Designing a nanobody against an anti-sigma factor antagonist

Our target is an anti-sigma factor antagonist from Micromonospora: MGQHSDRFHVEITVGDQVVDVRAVGEIDIATVGSFRAALWAAPARPLLRLDLSGVRVLSAAAVRTLIAAHLRVRARGGELVLVDPDPVVARVLRAAGLHRVLPVRQSATVATAGVTELVPA

Our starting binder is this nanobody, numbered sequentially along its chain: EVQLVESGGGLVQAGGSLRLSCAASGFSISNYKTYWYRQAPGKEREWVAAIRPDGTANYADSVKGRFTISRDNSKNTVYLQMNSLKPEDTAVYYCNVVRFEYYEIAESYWGQGTQVTVSS

This is the structural model for those sequences.
């Protein structure tokens, strides 16, 4: 098994309204090109959800890529949302100030009392 | 009842123009992002244009300079003005309206589609 194939991969699911992108592994200088290519291959939809739950390392190069992706998605009429960063990755996003630019969400189930946002009728 | 109805499609010669309409009933279209998509036979659905509630418009590269999206709130209708039409613009055109709450899609409605055929 090659080191590069073990370090990073991306899964893309294209729906009518949402493109779901799941990133897994380390996003650093060696892998950021693959990360960018996957984001740029996504078709334009109202929502691009980037699942970061499998990301162990988020480098400065990856942060720059996320900013560029944000701008591109908005220029195509959509919104980019980051989902489920682990605490280490969330800290990187916060330190870079990216949480003020891009929405960052944690998943919640409808069945839990701990749902962060319930909107009344 | 909530309804979204497209109209304005038809057969036109290359270089011609068409204006598509997307008329909403049962809700105010001004509160929604409106998207135009198109789908040719055997191809994936392709985004064409979008207009945000604030009026900001965005276009796919393939249609920039030729297509214009606009909204008339008094008629509760979004338009797609298509000029300088080419045979590759031939497709069924769909409008889709979307409202977000906290970066989730809260509501989405689709029209039935309207056929545009551009002959060479």
């Amino acid at each position: 098994m090659g080191q590069h194939s073990d370090r990073f991969h991306v899964e893309i699911t294209v729906g009518d309204q949402v493109v779901d992108v799941r990133a897994v592994g380390e996003i650093d200088i060696a892998t950021v090109g693959s990360f960018r290519a996957a984001l740029w291959a996504a078709p334009a939809r109202p929502l691009l959800r980037l699942d970061l739950s499998g990301v162990r390392v988020l480098s400065a190069a990856a942060v720059r890529t996320l900013i560029a992706a944000h701008l591109r998605v908005r220029a195509r009429g959509g919104e980019l949302v980051l989902v489920d960063p682990d605490p280490v990755v969330a800290r990187v996003l916060r330190a870079a100030g990216l949480h003020r630019v891009l929405p960052v969400r944690q998943s919640a189930t409808v069945a839990t009392a701990g749902v962060t946002e319930l909107v009344p009728a | 009842e909530v309804q979204l109805v497209e109209s304005g499609g038809g057969l036109v010669q290359a270089g011609g123009s068409l204006r598509l309409s997307c008329a909403a009933s049962g809700f105010s279209i001004s509160n929604y992002k409106t998207y135009w998509y198109r789908q040719a036979p055997g191809k994936e659905r392709e985004w064409v244009a979008a207009i945000r509630p604030d009026g900001t418009a965005n276009y796919a590269d393939s249609v920039k300079g030729r297509f214009t999206i606009s909204r008339d709130n008094s008629k509760n209708t979004v338009y797609l003005q298509m000029n300088s039409l080419k045979p590759e613009d031939t497709a069924v055109y769909y409008c889709n309206v979307v409202r977000f709450e906290y970066y989730e899609i809260a509501e989405s409605y689709w029209g039935q589609g309207t056929q545009v055929t551009v002959s060479s």

Every structure and outcome here is a computer prediction, and none has been measured.

If p.Asn96Ala + p.Phe100Met is applied to the binder, predicted binding goes down. Both positions sit in CDR3. Alanine cannot make Asn96's hydrogen bond to target Gln17, and where the phenylalanine ring lay against target Pro46, Leu47 and Glu79, methionine only grazes Leu47. The starting design remains our baseline, the best so far.

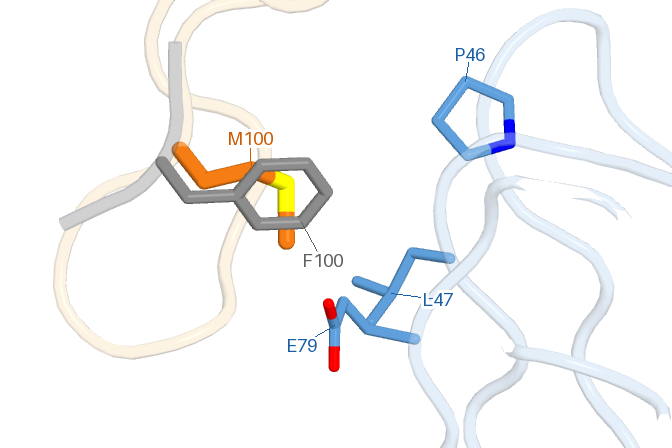
Here is p.Phe100Met, old side chain gray and new orange, with target Pro46, Leu47 and Glu79 in blue. Only one of the repeated predictions is pictured each time, with dashes for its possible hydrogen bonds; the text follows the consensus of the predictions, so the two can differ.

All told, the p.Asn58Asp + p.Tyr102Asp + p.Ser108Pro variant is predicted to bind far more weakly. In the baseline, CDR2's Asn58 hydrogen-bonds to the backbone of target Ala75, while in CDR3, Tyr102 rests against target Glu117 and Ser108 bonds to target Gln17. The variant cannot be placed reliably, so we can only infer a cause: aspartate and proline lack the side-chain hydrogen-bond donors they replace.

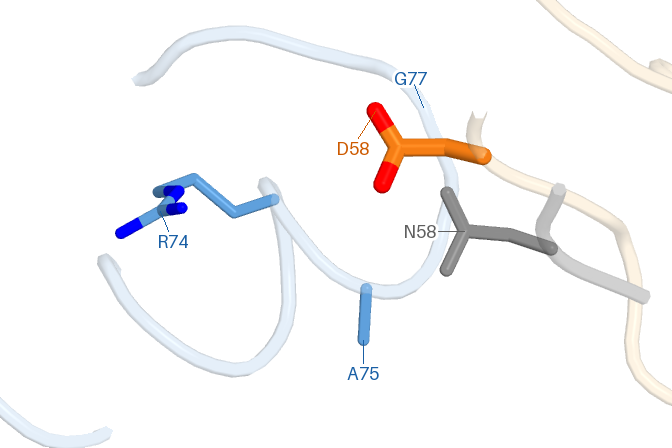
The change p.Asn58Asp is shown with target Arg74, Ala75 and Gly77.

Our summary for p.Asn58Leu + p.Ser108Arg is a large predicted setback. Again there is no trustworthy structure. Leucine cannot keep the hydrogen bond to target Ala75, and arginine may be too long for serine's place beside target Gln17.

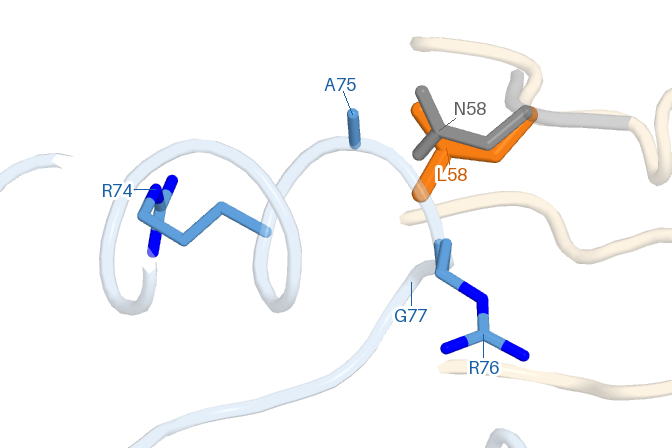
Laid onto the baseline's pose, p.Asn58Leu appears beside target Arg74 through Gly77.

Grafting p.Asn58Leu + p.Tyr102Arg + p.Ser108Ile onto the baseline loosens its modelled grip. The leucine still meets target Ala75 and the isoleucine target Gln17, but without hydrogen bonds, and the arginine finds no lasting partner. Binder Asn96 and Trp110 also lose their bonds to Gln17, and binder Arg52 its salt bridge to target Glu79. Nonpolar contact seems a poor exchange for this polar network.

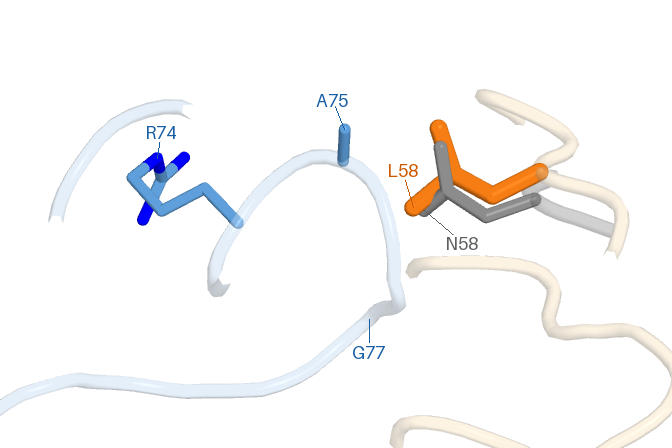
This view shows p.Asn58Leu with target Arg74, Ala75 and Gly77.

With p.Phe100Ile + p.Tyr103Phe in place, predicted binding is much stronger than for the baseline. Ile100 keeps the old ring's partners. In CDR3, Tyr103 lay against target Val81 and Pro103; phenylalanine keeps those, adds target Val83, Val104 and Arg105, and hydrogen-bonds through its backbone to target Arg49. Shedding the hydroxyl plausibly lets the ring settle into this largely nonpolar patch, though we cannot separate the changes. The gain comes despite binder Glu104 losing its salt bridge to Arg105. We carry both changes forward.

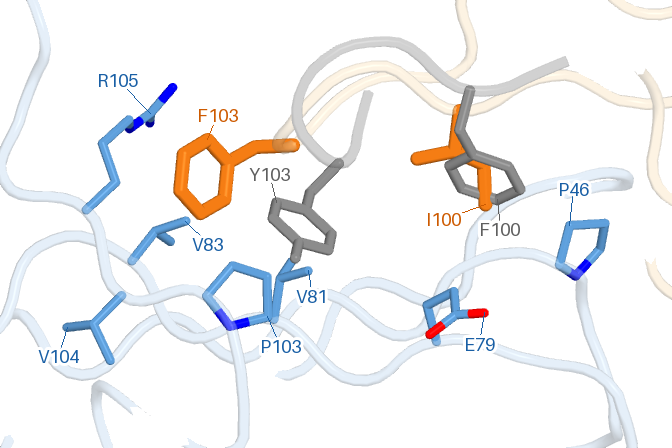
Here p.Phe100Ile + p.Tyr103Phe is drawn with target residues including Pro46, Glu79, Val81 and Pro103.

If we apply p.Tyr35Arg + p.Ser108Val to this new baseline, predicted binding drops sharply. CDR1's Tyr35 lay against target Pro46 and Gly77 and bonded to the Gly77 backbone. No dependable pose emerges, but a flexible, charged arginine is probably a poor substitute for that ring, and valine lacks serine's hydroxyl for target Gln17.

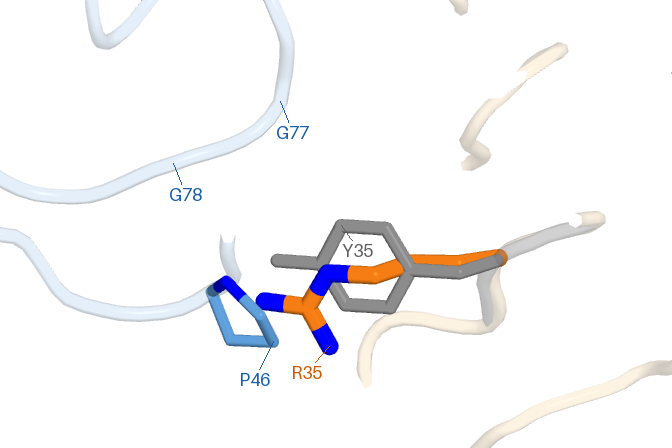
Overlaid on the baseline's pose, p.Tyr35Arg is shown with target Pro46, Gly77 and Gly78.

Overall, the p.Lys33Tyr + p.Ile105Met variant is expected to bind more weakly. In CDR1, Lys33 made a salt bridge with target Glu79 and bonded to the backbone of target Gly77; tyrosine instead lies against Glu79 and hydrogen-bonds to it. In CDR3, Ile105 nestled against target Gln17, Val18 and Leu47, and methionine holds none of them, which may be the costlier loss.

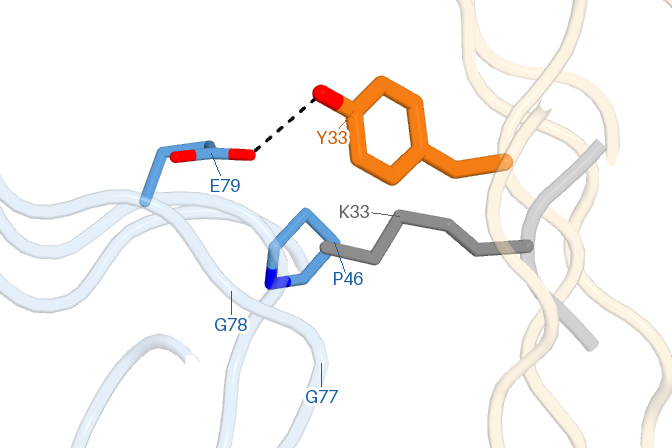
We see p.Lys33Tyr with target Pro46, Gly77, Gly78 and Glu79.

The verdict on p.Tyr35Leu + p.Ile105Thr is a predicted setback. Leucine keeps target Pro46 but gives up target Gly77, hydrogen bond included. Threonine keeps target Gln17 but leaves target Val18 and Leu47. Both smaller side chains seem to cover too little surface.

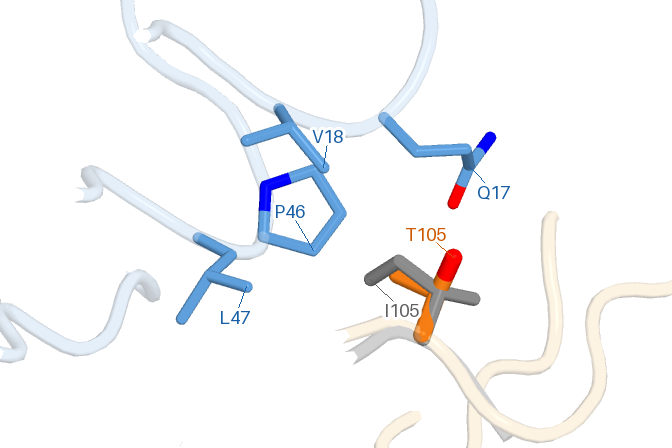
The change p.Ile105Thr appears with target Gln17, Val18, Pro46 and Leu47.

Grafting p.Ile100Glu + p.Ile105Leu onto the baseline greatly loosens its predicted grip. The complex is too uncertain to read, but glutamate would put a negative charge where Ile100 met the target's nonpolar Pro46 and Leu47 and acidic Glu79. Leucine may also fit the Ile105 site less well.

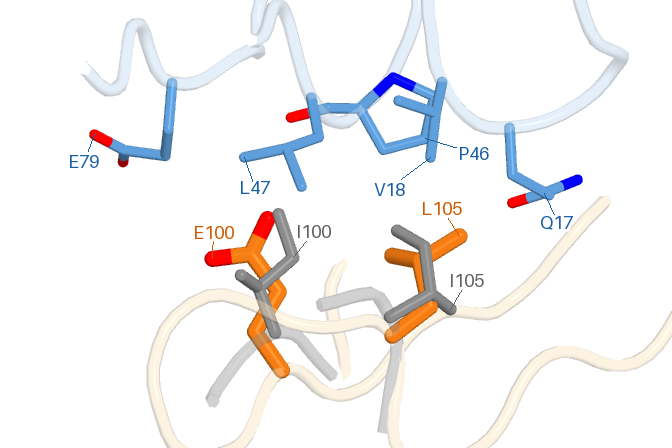
Here is p.Ile100Glu + p.Ile105Leu with target Gln17, Val18, Pro46, Leu47 and Glu79.

With p.Tyr59Asn + p.Phe103Met in place, computed binding is weaker than for the baseline. CDR2's Tyr59 only brushed target Ala75, and asparagine makes no stable contact. Methionine keeps much of Phe103's patch but loses target Val83 and the bond to target Arg49, suggesting that a ring fills this site better. Binder Glu104 regains its salt bridge to target Arg105, but that does not compensate.

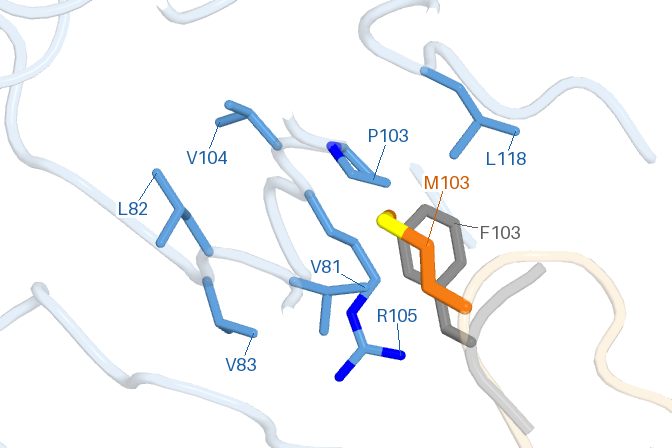
This view shows p.Phe103Met with target residues including Val81, Val83, Pro103, Val104 and Arg105.

If p.Lys33Tyr + p.Val98Ala + p.Tyr102Asn is applied, predicted binding goes up. Tyr33 again trades a salt bridge for a hydrogen bond to target Glu79. In CDR3, Ala98 still touches target Pro46, and Asn102 skims target Arg105 where tyrosine skimmed target Val81. Binder Tyr35 gains bonds to the backbones of target Arg45 and Arg76, perhaps because alanine leaves more room, although binder Asn96 and Ile100 lose contacts. Tyr33 also appeared in a losing round, so we cannot credit it alone. All three changes join the baseline.

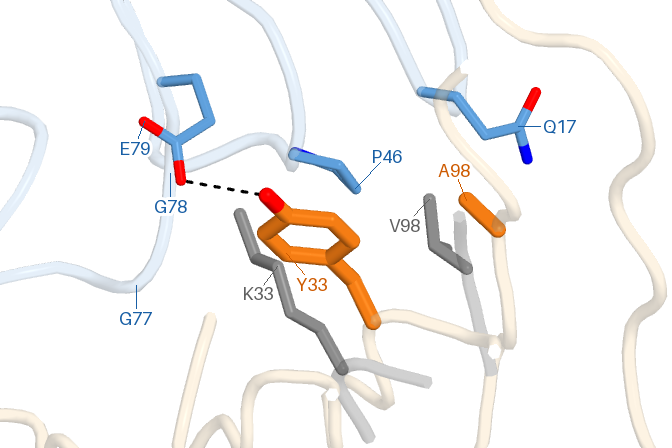
We see p.Lys33Tyr + p.Val98Ala with target Gln17, Pro46 and Gly77 through Glu79.

All told, the p.Ala50His + p.Arg52Asp variant is predicted to bind far more weakly. CDR2's Arg52 formed a salt bridge with target Glu79 and bonded to the backbones of target Arg74 and Gly78, despite Arg74's like charge. Without a credible pose, we can only suppose that aspartate repels Glu79, or that histidine crowds target Arg76 and Gly77, which Ala50 just reached.

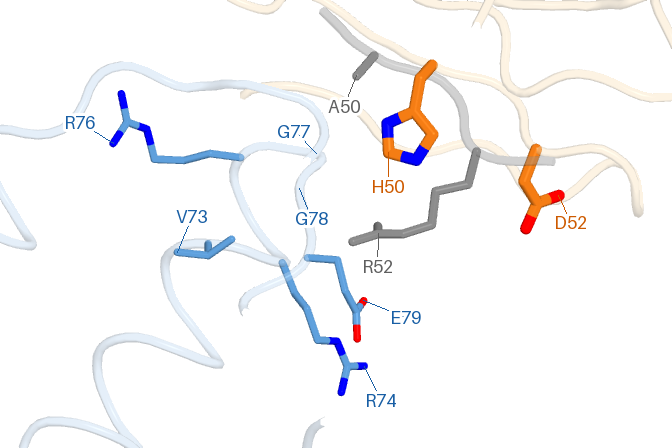
Here p.Ala50His + p.Arg52Asp is drawn with target Val73, Arg74 and Arg76 through Glu79.

The summary for p.Tyr35Arg + p.Ser108Ile is a large predicted setback. By now binder Tyr35 bonds to the backbones of target Arg45, Arg76, Gly77 and Gly78. The variant has no reliable placement, but arginine would bring positive charge near those target arginines, and isoleucine cannot keep serine's bond to target Gln17.

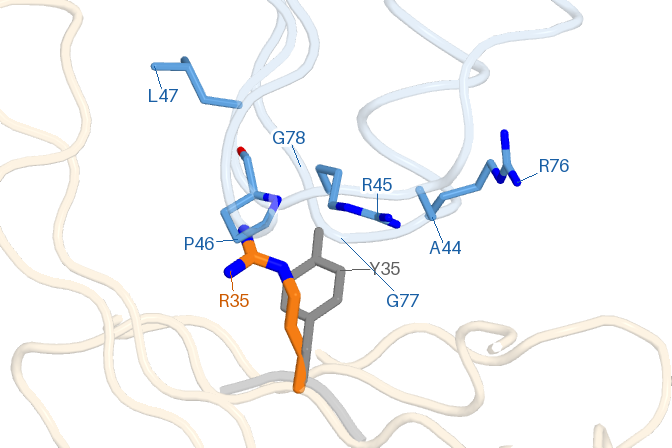
Placed on the baseline's pose, p.Tyr35Arg appears with target Ala44 through Leu47 and Arg76 through Gly78.

Grafting p.Tyr33Arg + p.Ile100Phe onto the baseline loosens its modelled grip severely. Locally things look attractive: arginine replaces tyrosine's hydrogen bond with a salt bridge to target Glu79, and phenylalanine reaches Glu79 as well as target Pro46. But binder Tyr35 loses its backbone bonds to target Arg45 and Arg76. The new side chains may disturb its seating, though their own contacts do not explain so large a drop.

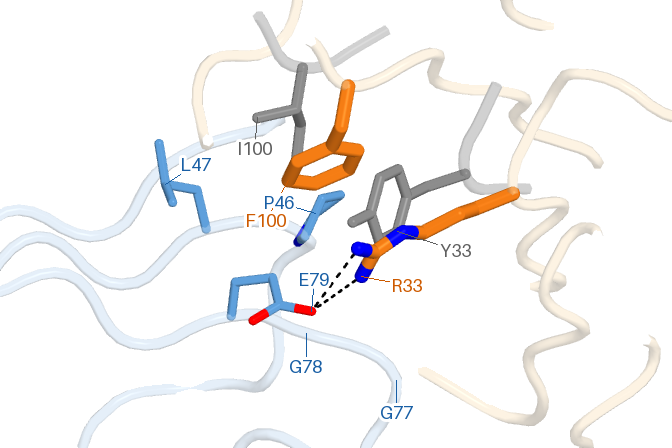
This view shows p.Tyr33Arg + p.Ile100Phe with target Pro46, Leu47 and Gly77 through Glu79.

With p.Glu104Ile + p.Ser108Ala in place, predicted binding is stronger than for the baseline. CDR3's Glu104 had only a glancing contact with target Leu47; isoleucine lies against target Glu117 and Leu118, where a negative charge would presumably be unwelcome. Ala108 stays against target Gln17 without a hydrogen bond, while binder Asn96 regains its own. Binder Asn102 now bonds to target Arg105 and the Leu118 backbone. We keep both changes.

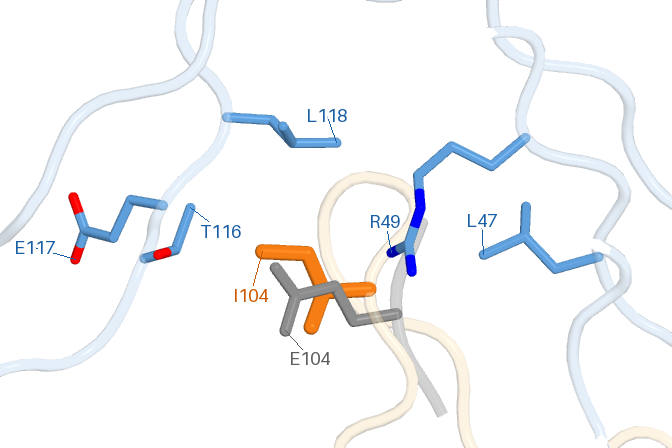
The change p.Glu104Ile is shown with target Leu47, Arg49, Thr116, Glu117 and Leu118.

That gives our best design, p.Lys33Tyr + p.Val98Ala + p.Phe100Ile + p.Tyr102Asn + p.Tyr103Phe + p.Glu104Ile + p.Ser108Ala, with a confidently modelled interface and much stronger predicted binding than the start: EVQLVESGGGLVQAGGSLRLSCAASGFSISNYYTYWYRQAPGKEREWVAAIRPDGTANYADSVKGRFTISRDNSKNTVYLQMNSLKPEDTAVYYCNVARIENFIIAEAYWGQGTQVTVSS

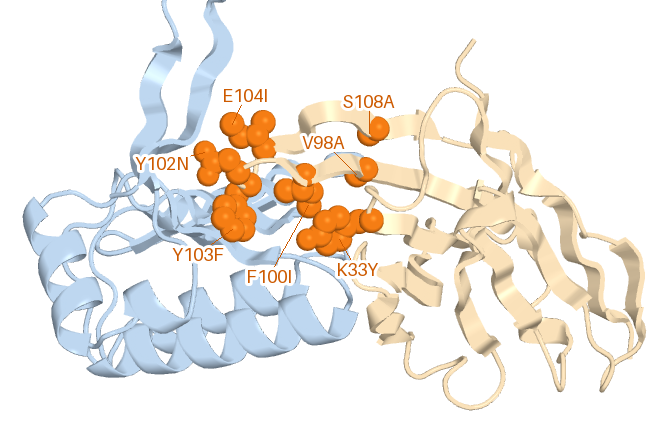
The final complex shows the target in pale blue, the binder in pale orange and the changed side chains as orange spheres.

So what does this target want? Since changes always came in groups, lessons about single positions are inferences. The predictions favor binder Tyr35 between the target loops around Pro46 and Gly77, Arg52 and Tyr33 facing target Glu79, and Asn58 and Asn96 hydrogen-bonding to target Ala75 and Gln17, respectively.

In CDR3 they favor well-fitted nonpolar side chains: Ala98 and Ile100 at target Pro46, Phe103 at target Val81 and Pro103, Ile104 at target Leu118, and Ile105 at target Val18 and Leu47. At binder position 108, smallness seems to matter more than a hydrogen bond. They disfavor binders with arginine at 35, acidic residues at 52 or 100, replacements for Asn58 or Ile105, or bulk at 108.